Interviewer: The target is a DUF2605 domain-containing protein from Cyanobacteriota: MFSSDLPEPDLLKTVLLPLLEDFQYWFGRSRSLLESEEITFLSQDQQADLLARVCQAQQEVMAAQALFNATDGQVGVETAALMPWHQLVTECWQVGMRLRTEKSRS

The starting antibody Fv has heavy (HC) and light (LC) chains, each numbered sequentially: VH: EVQLVQSGAEVKKPGASVKVSCKASGYTLTDYNIHWVRQAPGQGLEWIGYINEKDGSTTYRRKFQGRVTMTADTSTSTVYMELSSLRSEDTAVYYCARDENILIPFAYWGQGTLVTVSS VL: DVQVTQSPSSLSASVGDRVTITCRSSQSVLGFYGFHPLSWYLHKPGKAPQLLIYEAKNRDSGVPDRFSGSGSGTDFTLTISSLQPEDFATYYCQQEVLGIITFGQGTKVEIK

A model of the two together, with the target as the first chain:
């Protein structure tokens, strides 16, 4: 199988739509964490910056979902956009894990 | 210290409703979601749903849609779960549990509330 | 439809035994994120469940190092390296997938 095996549009909907929903979910959870916890190993500026980046990413995902729906799945999301979202979710996950570990030691 | 203290055991007839309370202390209630989990005799743990106390939004497992209602009273730091149209299979110990926002593990649980549904 | 299956459903063991419990999800939440929202609990009759492991491999506060978690994707394992008398209980895995929390059916560890 070489270069001719591009996914069908319906396959892209089957993969991309759940992925965008997952990003929305995890960014929502990240936002809740950053709005509710004092993250003791981050400065106030670092925490505010992370929260601002999460809010911005949440808006970007929402815009991507809206465009995907408005074009009936004809307009996808560039893979270059997916990598920054993935990295940000991972960053928030690491913050949450570290916070849990530090509370467990107290 | 974080504590979740639940209301006492209930005995109900089929068709009735039950409302279990979970009072949170040691933290600000609206900072974390409260989930409800039950265990029927001889069965495993079964997740029911959660409430976001900040905005009152809820997510319920499909099995409970239409029968469960979760509410919060932030002035008393208390969450409620009401289950209606009770059946004998709803006999269980009901737990409230706090998530950790982005992490879902439940490190803090209420002591459990036994609800018995019998004629 | 998200299902989480534990294996075995029960086992008999002696103090000092190595015990392995597996948890399999019908759906990977996707190796895309690089983290695994899966947790392990110990549950004894009349008590609330106790968190043992979160994010597949991290021990919660006060959990002895004989408990370890491993796995990725759809397959996860809880290992107790040397059973102690207090470890006879029912164990549950818990997975979050697409905002839905699902527990495994449980594994009862009994005294041989």

Designer: Every structure and binding outcome here is computed, not measured.

Interviewer: What is expected from arginine in place of LC Tyr33?

Designer: Binding is likely impaired. The tyrosine hydrogen-bonds to target Asp22 and His86 and lies against Phe23 and Trp26. The arginine design cannot be placed reliably, so blaming the lost ring is only an inference.

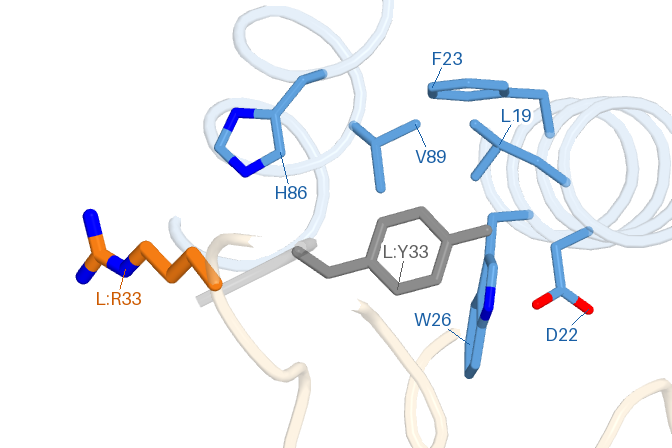
Arginine (orange) in place of LC Tyr33 (gray), overlaid on the earlier pose, with target Asp22, Phe23, Trp26 and His86 in blue. Throughout, dashed lines are the polar contacts of just the one model drawn; the text follows the consensus of the predictions, so the two can differ.

Interviewer: How would you classify asparagine in place of LC Gly31?

Designer: As affinity-enhancing in the prediction, so it enters the working design. Glycine has no steady contact, and asparagine only grazes target Trp26. The benefit may be indirect: among other shifts, HC Glu100 gains a salt bridge to target Arg100.

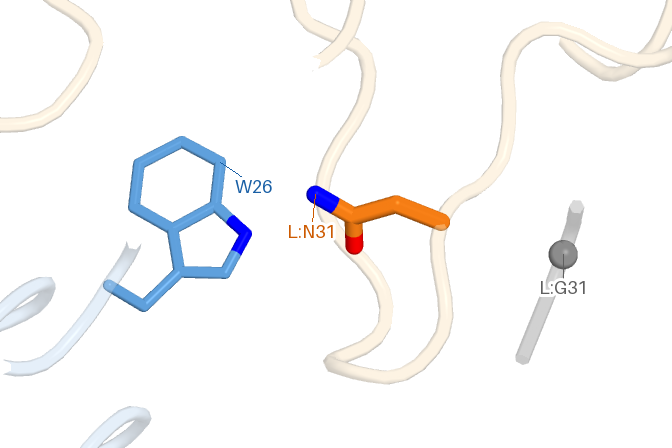
Asparagine in place of LC Gly31 near target Trp26, with the old binder overlaid on the new pose.

Interviewer: Would tryptophan in place of HC Ile102 strengthen binding?

Designer: No, it is predicted to weaken it. Isoleucine nestles among target Trp26, Arg29, Ser30, Cys92 and Trp93. Tryptophan reaches Leu33 and Gly96 but loses Trp26, perhaps because its double ring is too bulky to sit the same way.

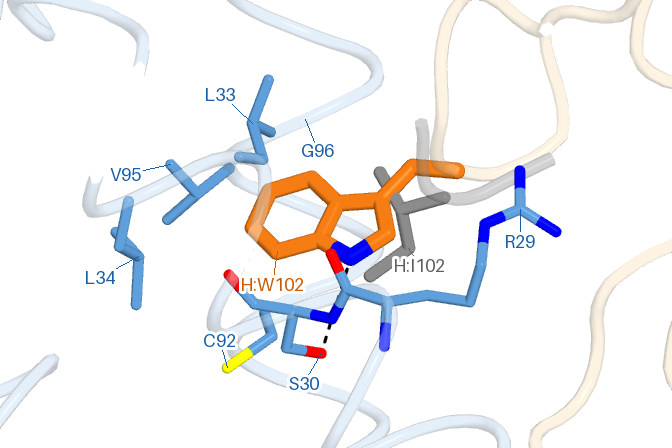
Tryptophan in place of HC Ile102, with target Arg29, Ser30, Leu33 and Cys92.

Interviewer: What is the outlook for histidine in place of HC Asn101?

Designer: Binding is likely improved, and this becomes the working design. Asparagine hydrogen-bonds only to target Ser36. Histidine, whose ring can both donate and accept, keeps that bond, adds others to Ser32 and Glu37, and makes a backbone bond to Arg29.

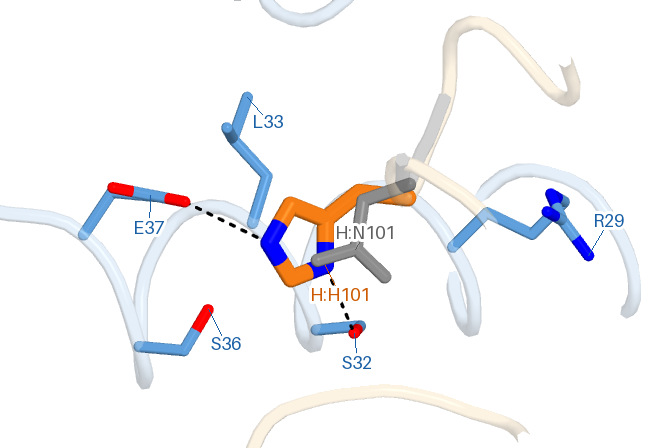
Histidine in place of HC Asn101, with target Arg29, Ser32, Ser36 and Glu37.

Interviewer: How do you class serine in place of HC Asp31, histidine in place of HC Ile104 and alanine in place of LC Asp60, together?

Designer: As strongly affinity-reducing in the model. HC position 104 leaves target Tyr25, Trp26 and Arg29 for Arg100, while alanine removes a salt bridge to Arg100. Serine trades contact with target Ser36 for a backbone bond to Ser32. No single substitution can be blamed.

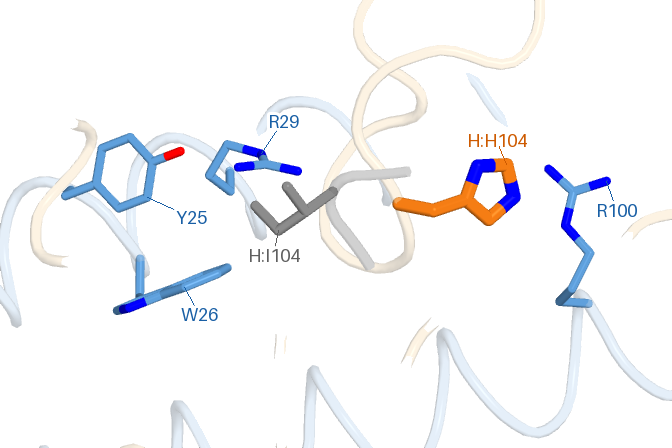
Histidine in place of HC Ile104, with target Tyr25, Trp26, Arg29 and Arg100.

Interviewer: Would glutamate in place of LC Tyr33 tighten binding?

Designer: No, predicted binding is far weaker. Glutamate merely brushes target His86, giving up the hydrogen bond to Asp22 and the packing against Phe23, Trp26 and Val89. A negative charge probably suits neither that greasy patch nor the aspartate.

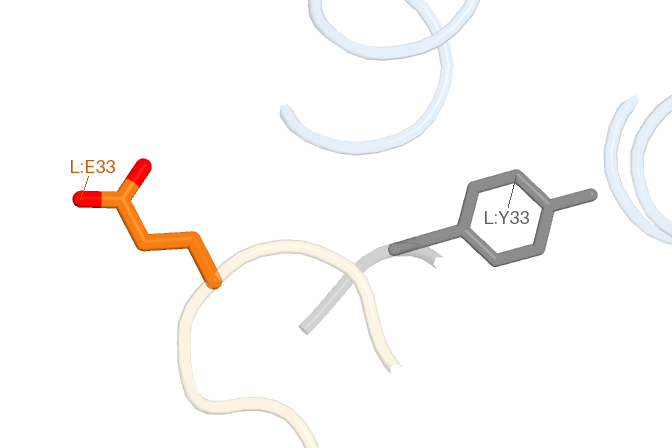
Glutamate in place of LC Tyr33, with the old binder overlaid on the new pose and no target residue near enough to draw.

Interviewer: What should arginine in place of LC Tyr54 do?

Designer: It likely impairs binding severely. This framework tyrosine rests on target Met97 and Arg100. Arginine keeps only the Arg100 contact, and LC Asp60 loses its salt bridge there. One positive charge beside another may unsettle the site.

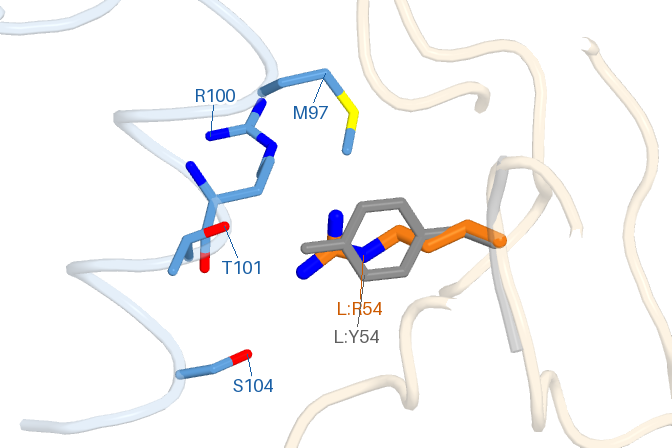
Arginine in place of LC Tyr54, with target Met97, Arg100 and Thr101.

Interviewer: Where does histidine in place of LC Gly99 fall?

Designer: It is predicted to enhance affinity and joins the working design. Glycine hardly reaches target Tyr25. Histidine lies against Tyr25 and Asp22 and hydrogen-bonds to the latter, apparently filling unused space.

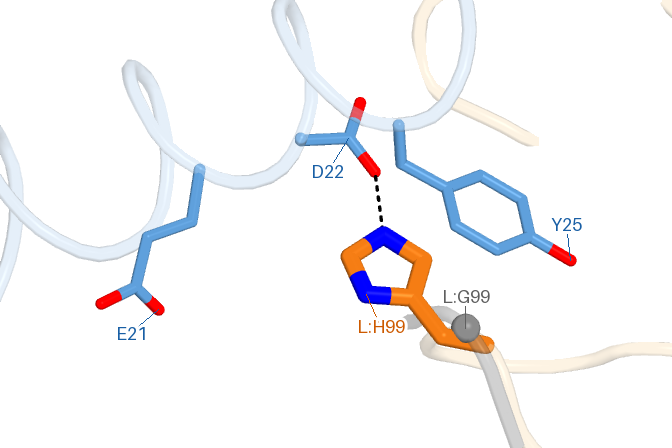
Histidine in place of LC Gly99, with target Glu21, Asp22 and Tyr25.

Interviewer: Would binding strengthen with lysine in place of HC His35, tryptophan in place of HC Tyr50 and leucine in place of LC Arg59?

Designer: No, it is expected to weaken. The original residues make only glancing contacts, and tryptophan and leucine make no steady ones. Lysine brings positive charge near target Arg29, whose salt bridge to HC Asp99 disappears. That is a plausible cause, though not an isolated one.

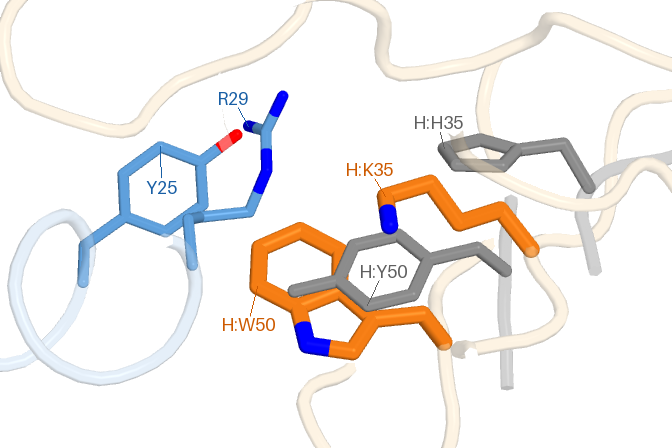
Tryptophan in place of HC Tyr50 and lysine in place of HC His35, with target Tyr25 and Arg29.

Interviewer: What is expected from tyrosine in place of HC His35?

Designer: Likely impaired binding. Histidine skims target Arg29, and tyrosine skims both Arg29 and Tyr25. Meanwhile HC Ile104 loses contact with target Trp26 and Arg29, suggesting that the larger ring disturbs that loop.

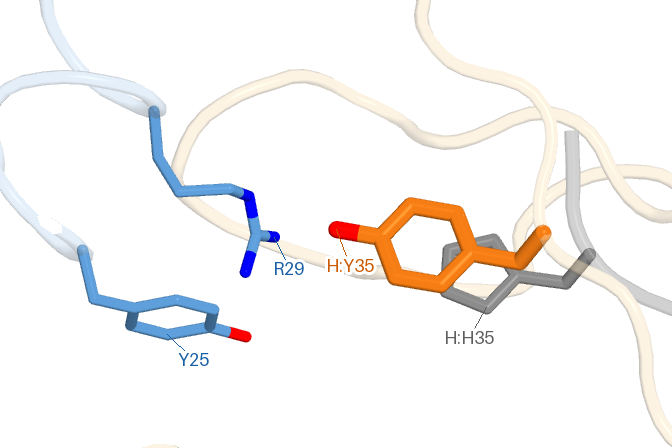
Tyrosine in place of HC His35, with target Tyr25 and Arg29.

Interviewer: How would you classify isoleucine in place of HC His101?

Designer: As sharply affinity-reducing, by prediction. Isoleucine keeps the backbone bond to target Arg29 and contact with Leu33, but its side chain cannot hydrogen-bond to Ser32, Ser36 or Glu37. Together with the asparagine comparison, this suggests those polar bonds matter.

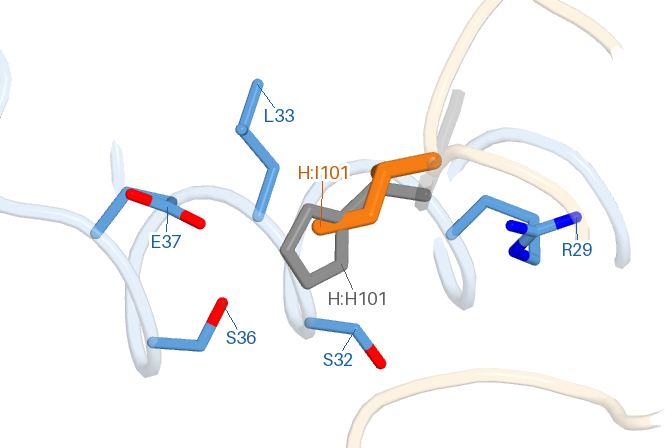
Isoleucine in place of HC His101, with target Ser32, Leu33, Ser36 and Glu37.

Interviewer: Would asparagine in place of LC His99 strengthen binding?

Designer: No, modelled binding weakens. Asparagine still touches target Tyr25 but loses Asp22, so histidine's advantage probably lies in reaching the aspartate.

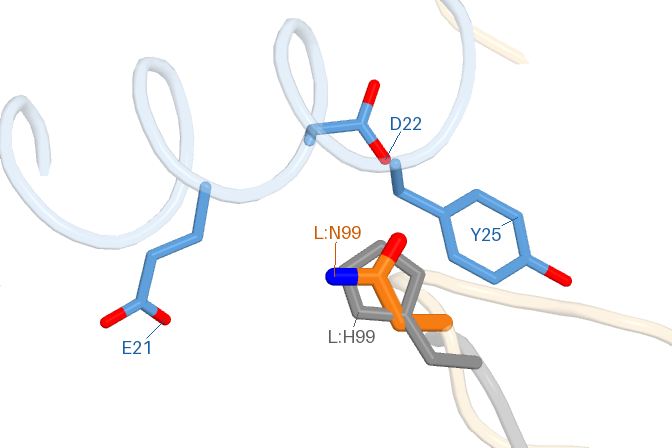
Asparagine in place of LC His99, with target Glu21, Asp22 and Tyr25.

Interviewer: What about isoleucine in place of HC Pro105, arginine in place of LC Phe32 and tyrosine in place of LC Phe35?

Designer: Binding is likely improved, and all three enter the working design. Isoleucine meets target Arg100, where proline had no steady contact. Arginine gives up target Phe23 but forms a salt bridge with Asp22. Tyrosine keeps target Trp93 and exchanges Trp26 and Val89 for Met97. The credit belongs to the set.

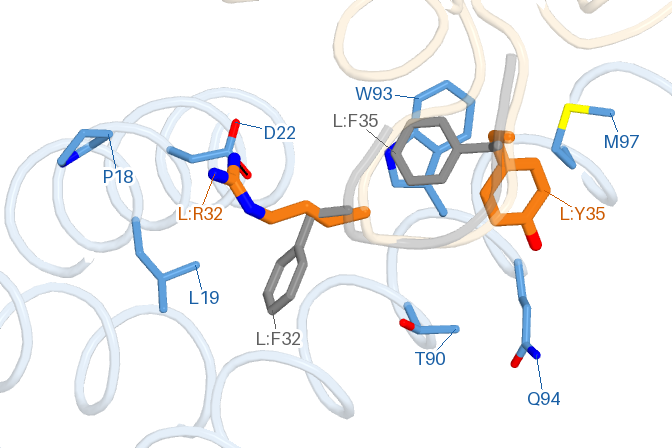
Arginine in place of LC Phe32 and tyrosine in place of LC Phe35, with target Leu19, Asp22, Trp93 and Met97.

Interviewer: How does aspartate in place of HC Ala107 rate?

Designer: Neutral for predicted affinity, so alanine stays. Aspartate turns a faint contact with target Arg100 into a salt bridge, but HC Glu100 loses its own bridge to that arginine. The two may simply cancel.

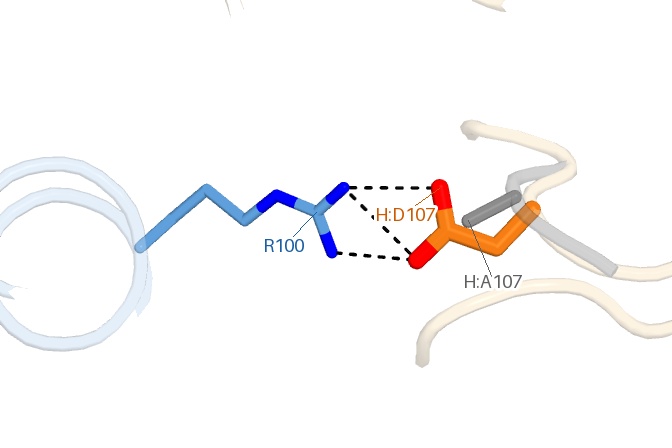
Aspartate in place of HC Ala107, with target Arg100.

Interviewer: Would leucine in place of LC Glu96 tighten binding?

Designer: No, it is predicted to stay about the same, and glutamate remains. Both lean on target Trp26, and leucine's added contact with Tyr25 brings no evident benefit.

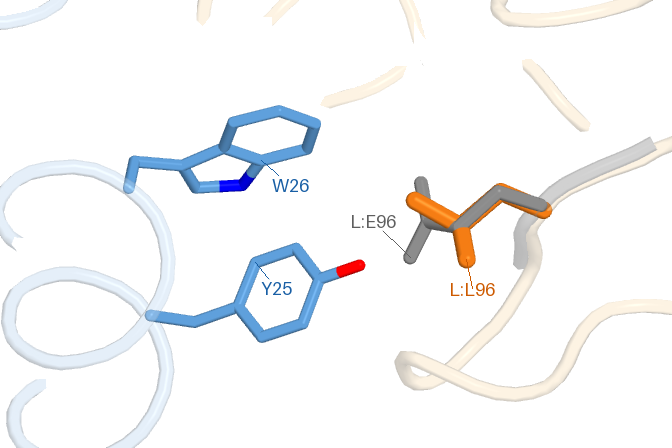
Leucine in place of LC Glu96, with target Tyr25 and Trp26.

Interviewer: What is expected from methionine in place of HC Ile102, tryptophan in place of LC Asp60 and leucine in place of LC Ser61?

Designer: Binding is likely comparable, and none is kept. Methionine adds contacts with target Arg29 and Ser30. Tryptophan replaces the salt bridge to target Arg100 with packing, and leucine touches Ser104 without serine's backbone bond. Gains may be offsetting losses.

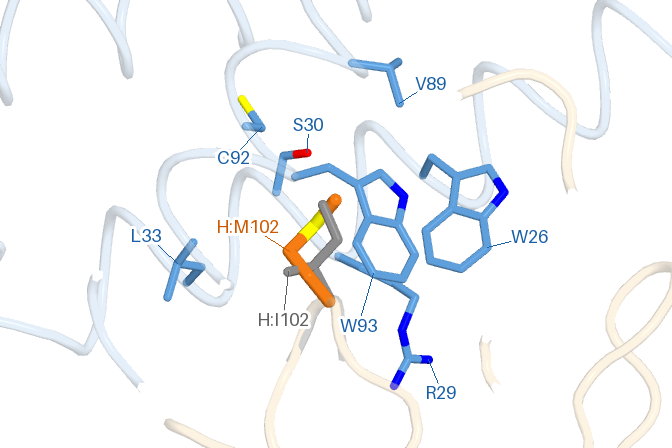
Methionine in place of HC Ile102, with target Trp26, Arg29, Ser30 and Trp93.

Interviewer: How do you class leucine in place of HC Ile104, arginine in place of LC Tyr54 and glycine in place of LC His99?

Designer: As strongly affinity-reducing in the model. Leucine loses target Tyr25, arginine loses Met97 and puts like charge beside Arg100, and glycine forfeits the bond to Asp22. The latter two residues each fare worse in single comparisons, so leucine's share is unclear.

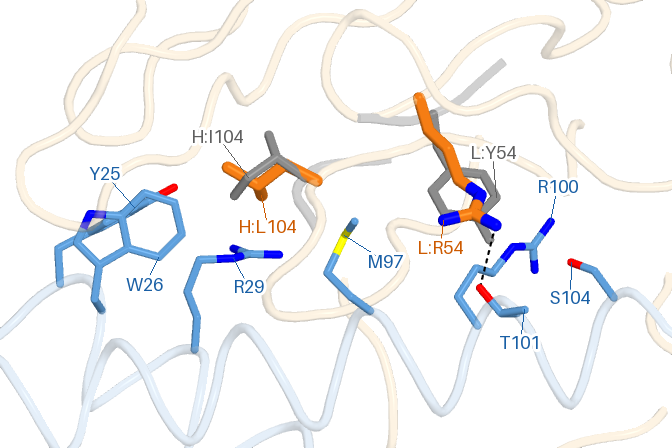
Arginine in place of LC Tyr54 and leucine in place of HC Ile104, with target Tyr25, Trp26, Met97 and Arg100.

Interviewer: Would tyrosine in place of HC Ile102 strengthen binding?

Designer: No, predicted binding is about the same, so isoleucine stays. Tyrosine keeps target Trp26, Cys92 and Trp93 and hydrogen-bonds to Ser30 and the Trp26 backbone. However, HC Ile104 loses target Tyr25 and LC Glu96 loses target Trp26, which may erase any gain.

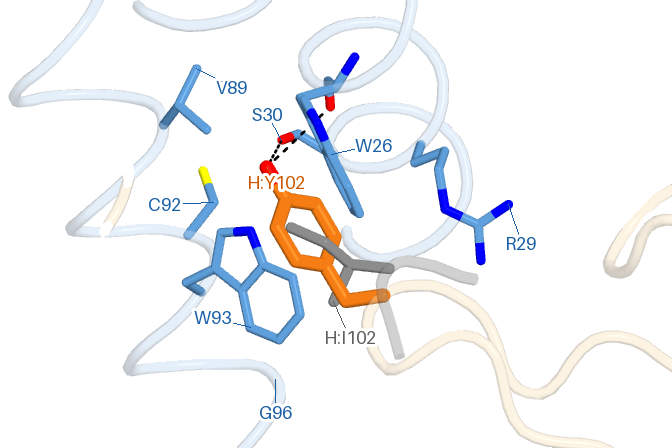
Tyrosine in place of HC Ile102, with target Trp26, Ser30, Cys92 and Trp93.

Interviewer: Which design ranks best overall?

Designer: The working design, predicted to bind far better than the start, with a confidently modelled interface. It carries HC His101 and Ile105, and LC Asn31, Arg32, Tyr35 and His99: VH: EVQLVQSGAEVKKPGASVKVSCKASGYTLTDYNIHWVRQAPGQGLEWIGYINEKDGSTTYRRKFQGRVTMTADTSTSTVYMELSSLRSEDTAVYYCARDEHILIIFAYWGQGTLVTVSS VL: DVQVTQSPSSLSASVGDRVTITCRSSQSVLNRYGYHPLSWYLHKPGKAPQLLIYEAKNRDSGVPDRFSGSGSGTDFTLTISSLQPEDFATYYCQQEVLHIITFGQGTKVEIK

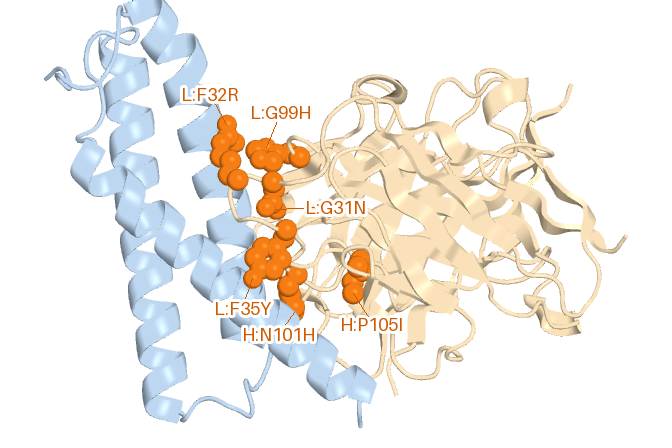
The final complex, with the target pale blue, the binder pale orange and side chains that differ from the start as orange spheres.

Interviewer: What does this target want from a binder?

Designer: The predictions favor hydrophobic cover over the helical surface around target Trp26 and Trp93, supplied by HC Ile102, Leu103 and Ile104 and LC Tyr33. HC position 102 also tolerates tyrosine. Another aromatic ring, LC Tyr54, suits target Met97 and Arg100.

Around that core, they favor histidines that hydrogen-bond: HC His101 to target Ser32 and Ser36, and LC His99 to target Asp22. The best design also pairs opposite charges: HC Asp99 with target Arg29, HC Glu100 and LC Asp60 with target Arg100, and LC Arg32 with target Asp22.

They disfavor charge at LC position 33, arginine at LC 54, tryptophan at HC 102, tyrosine at HC 35, and side chains that give up either histidine's hydrogen bonds. An added contact is not expected to help when it costs an equally useful one nearby.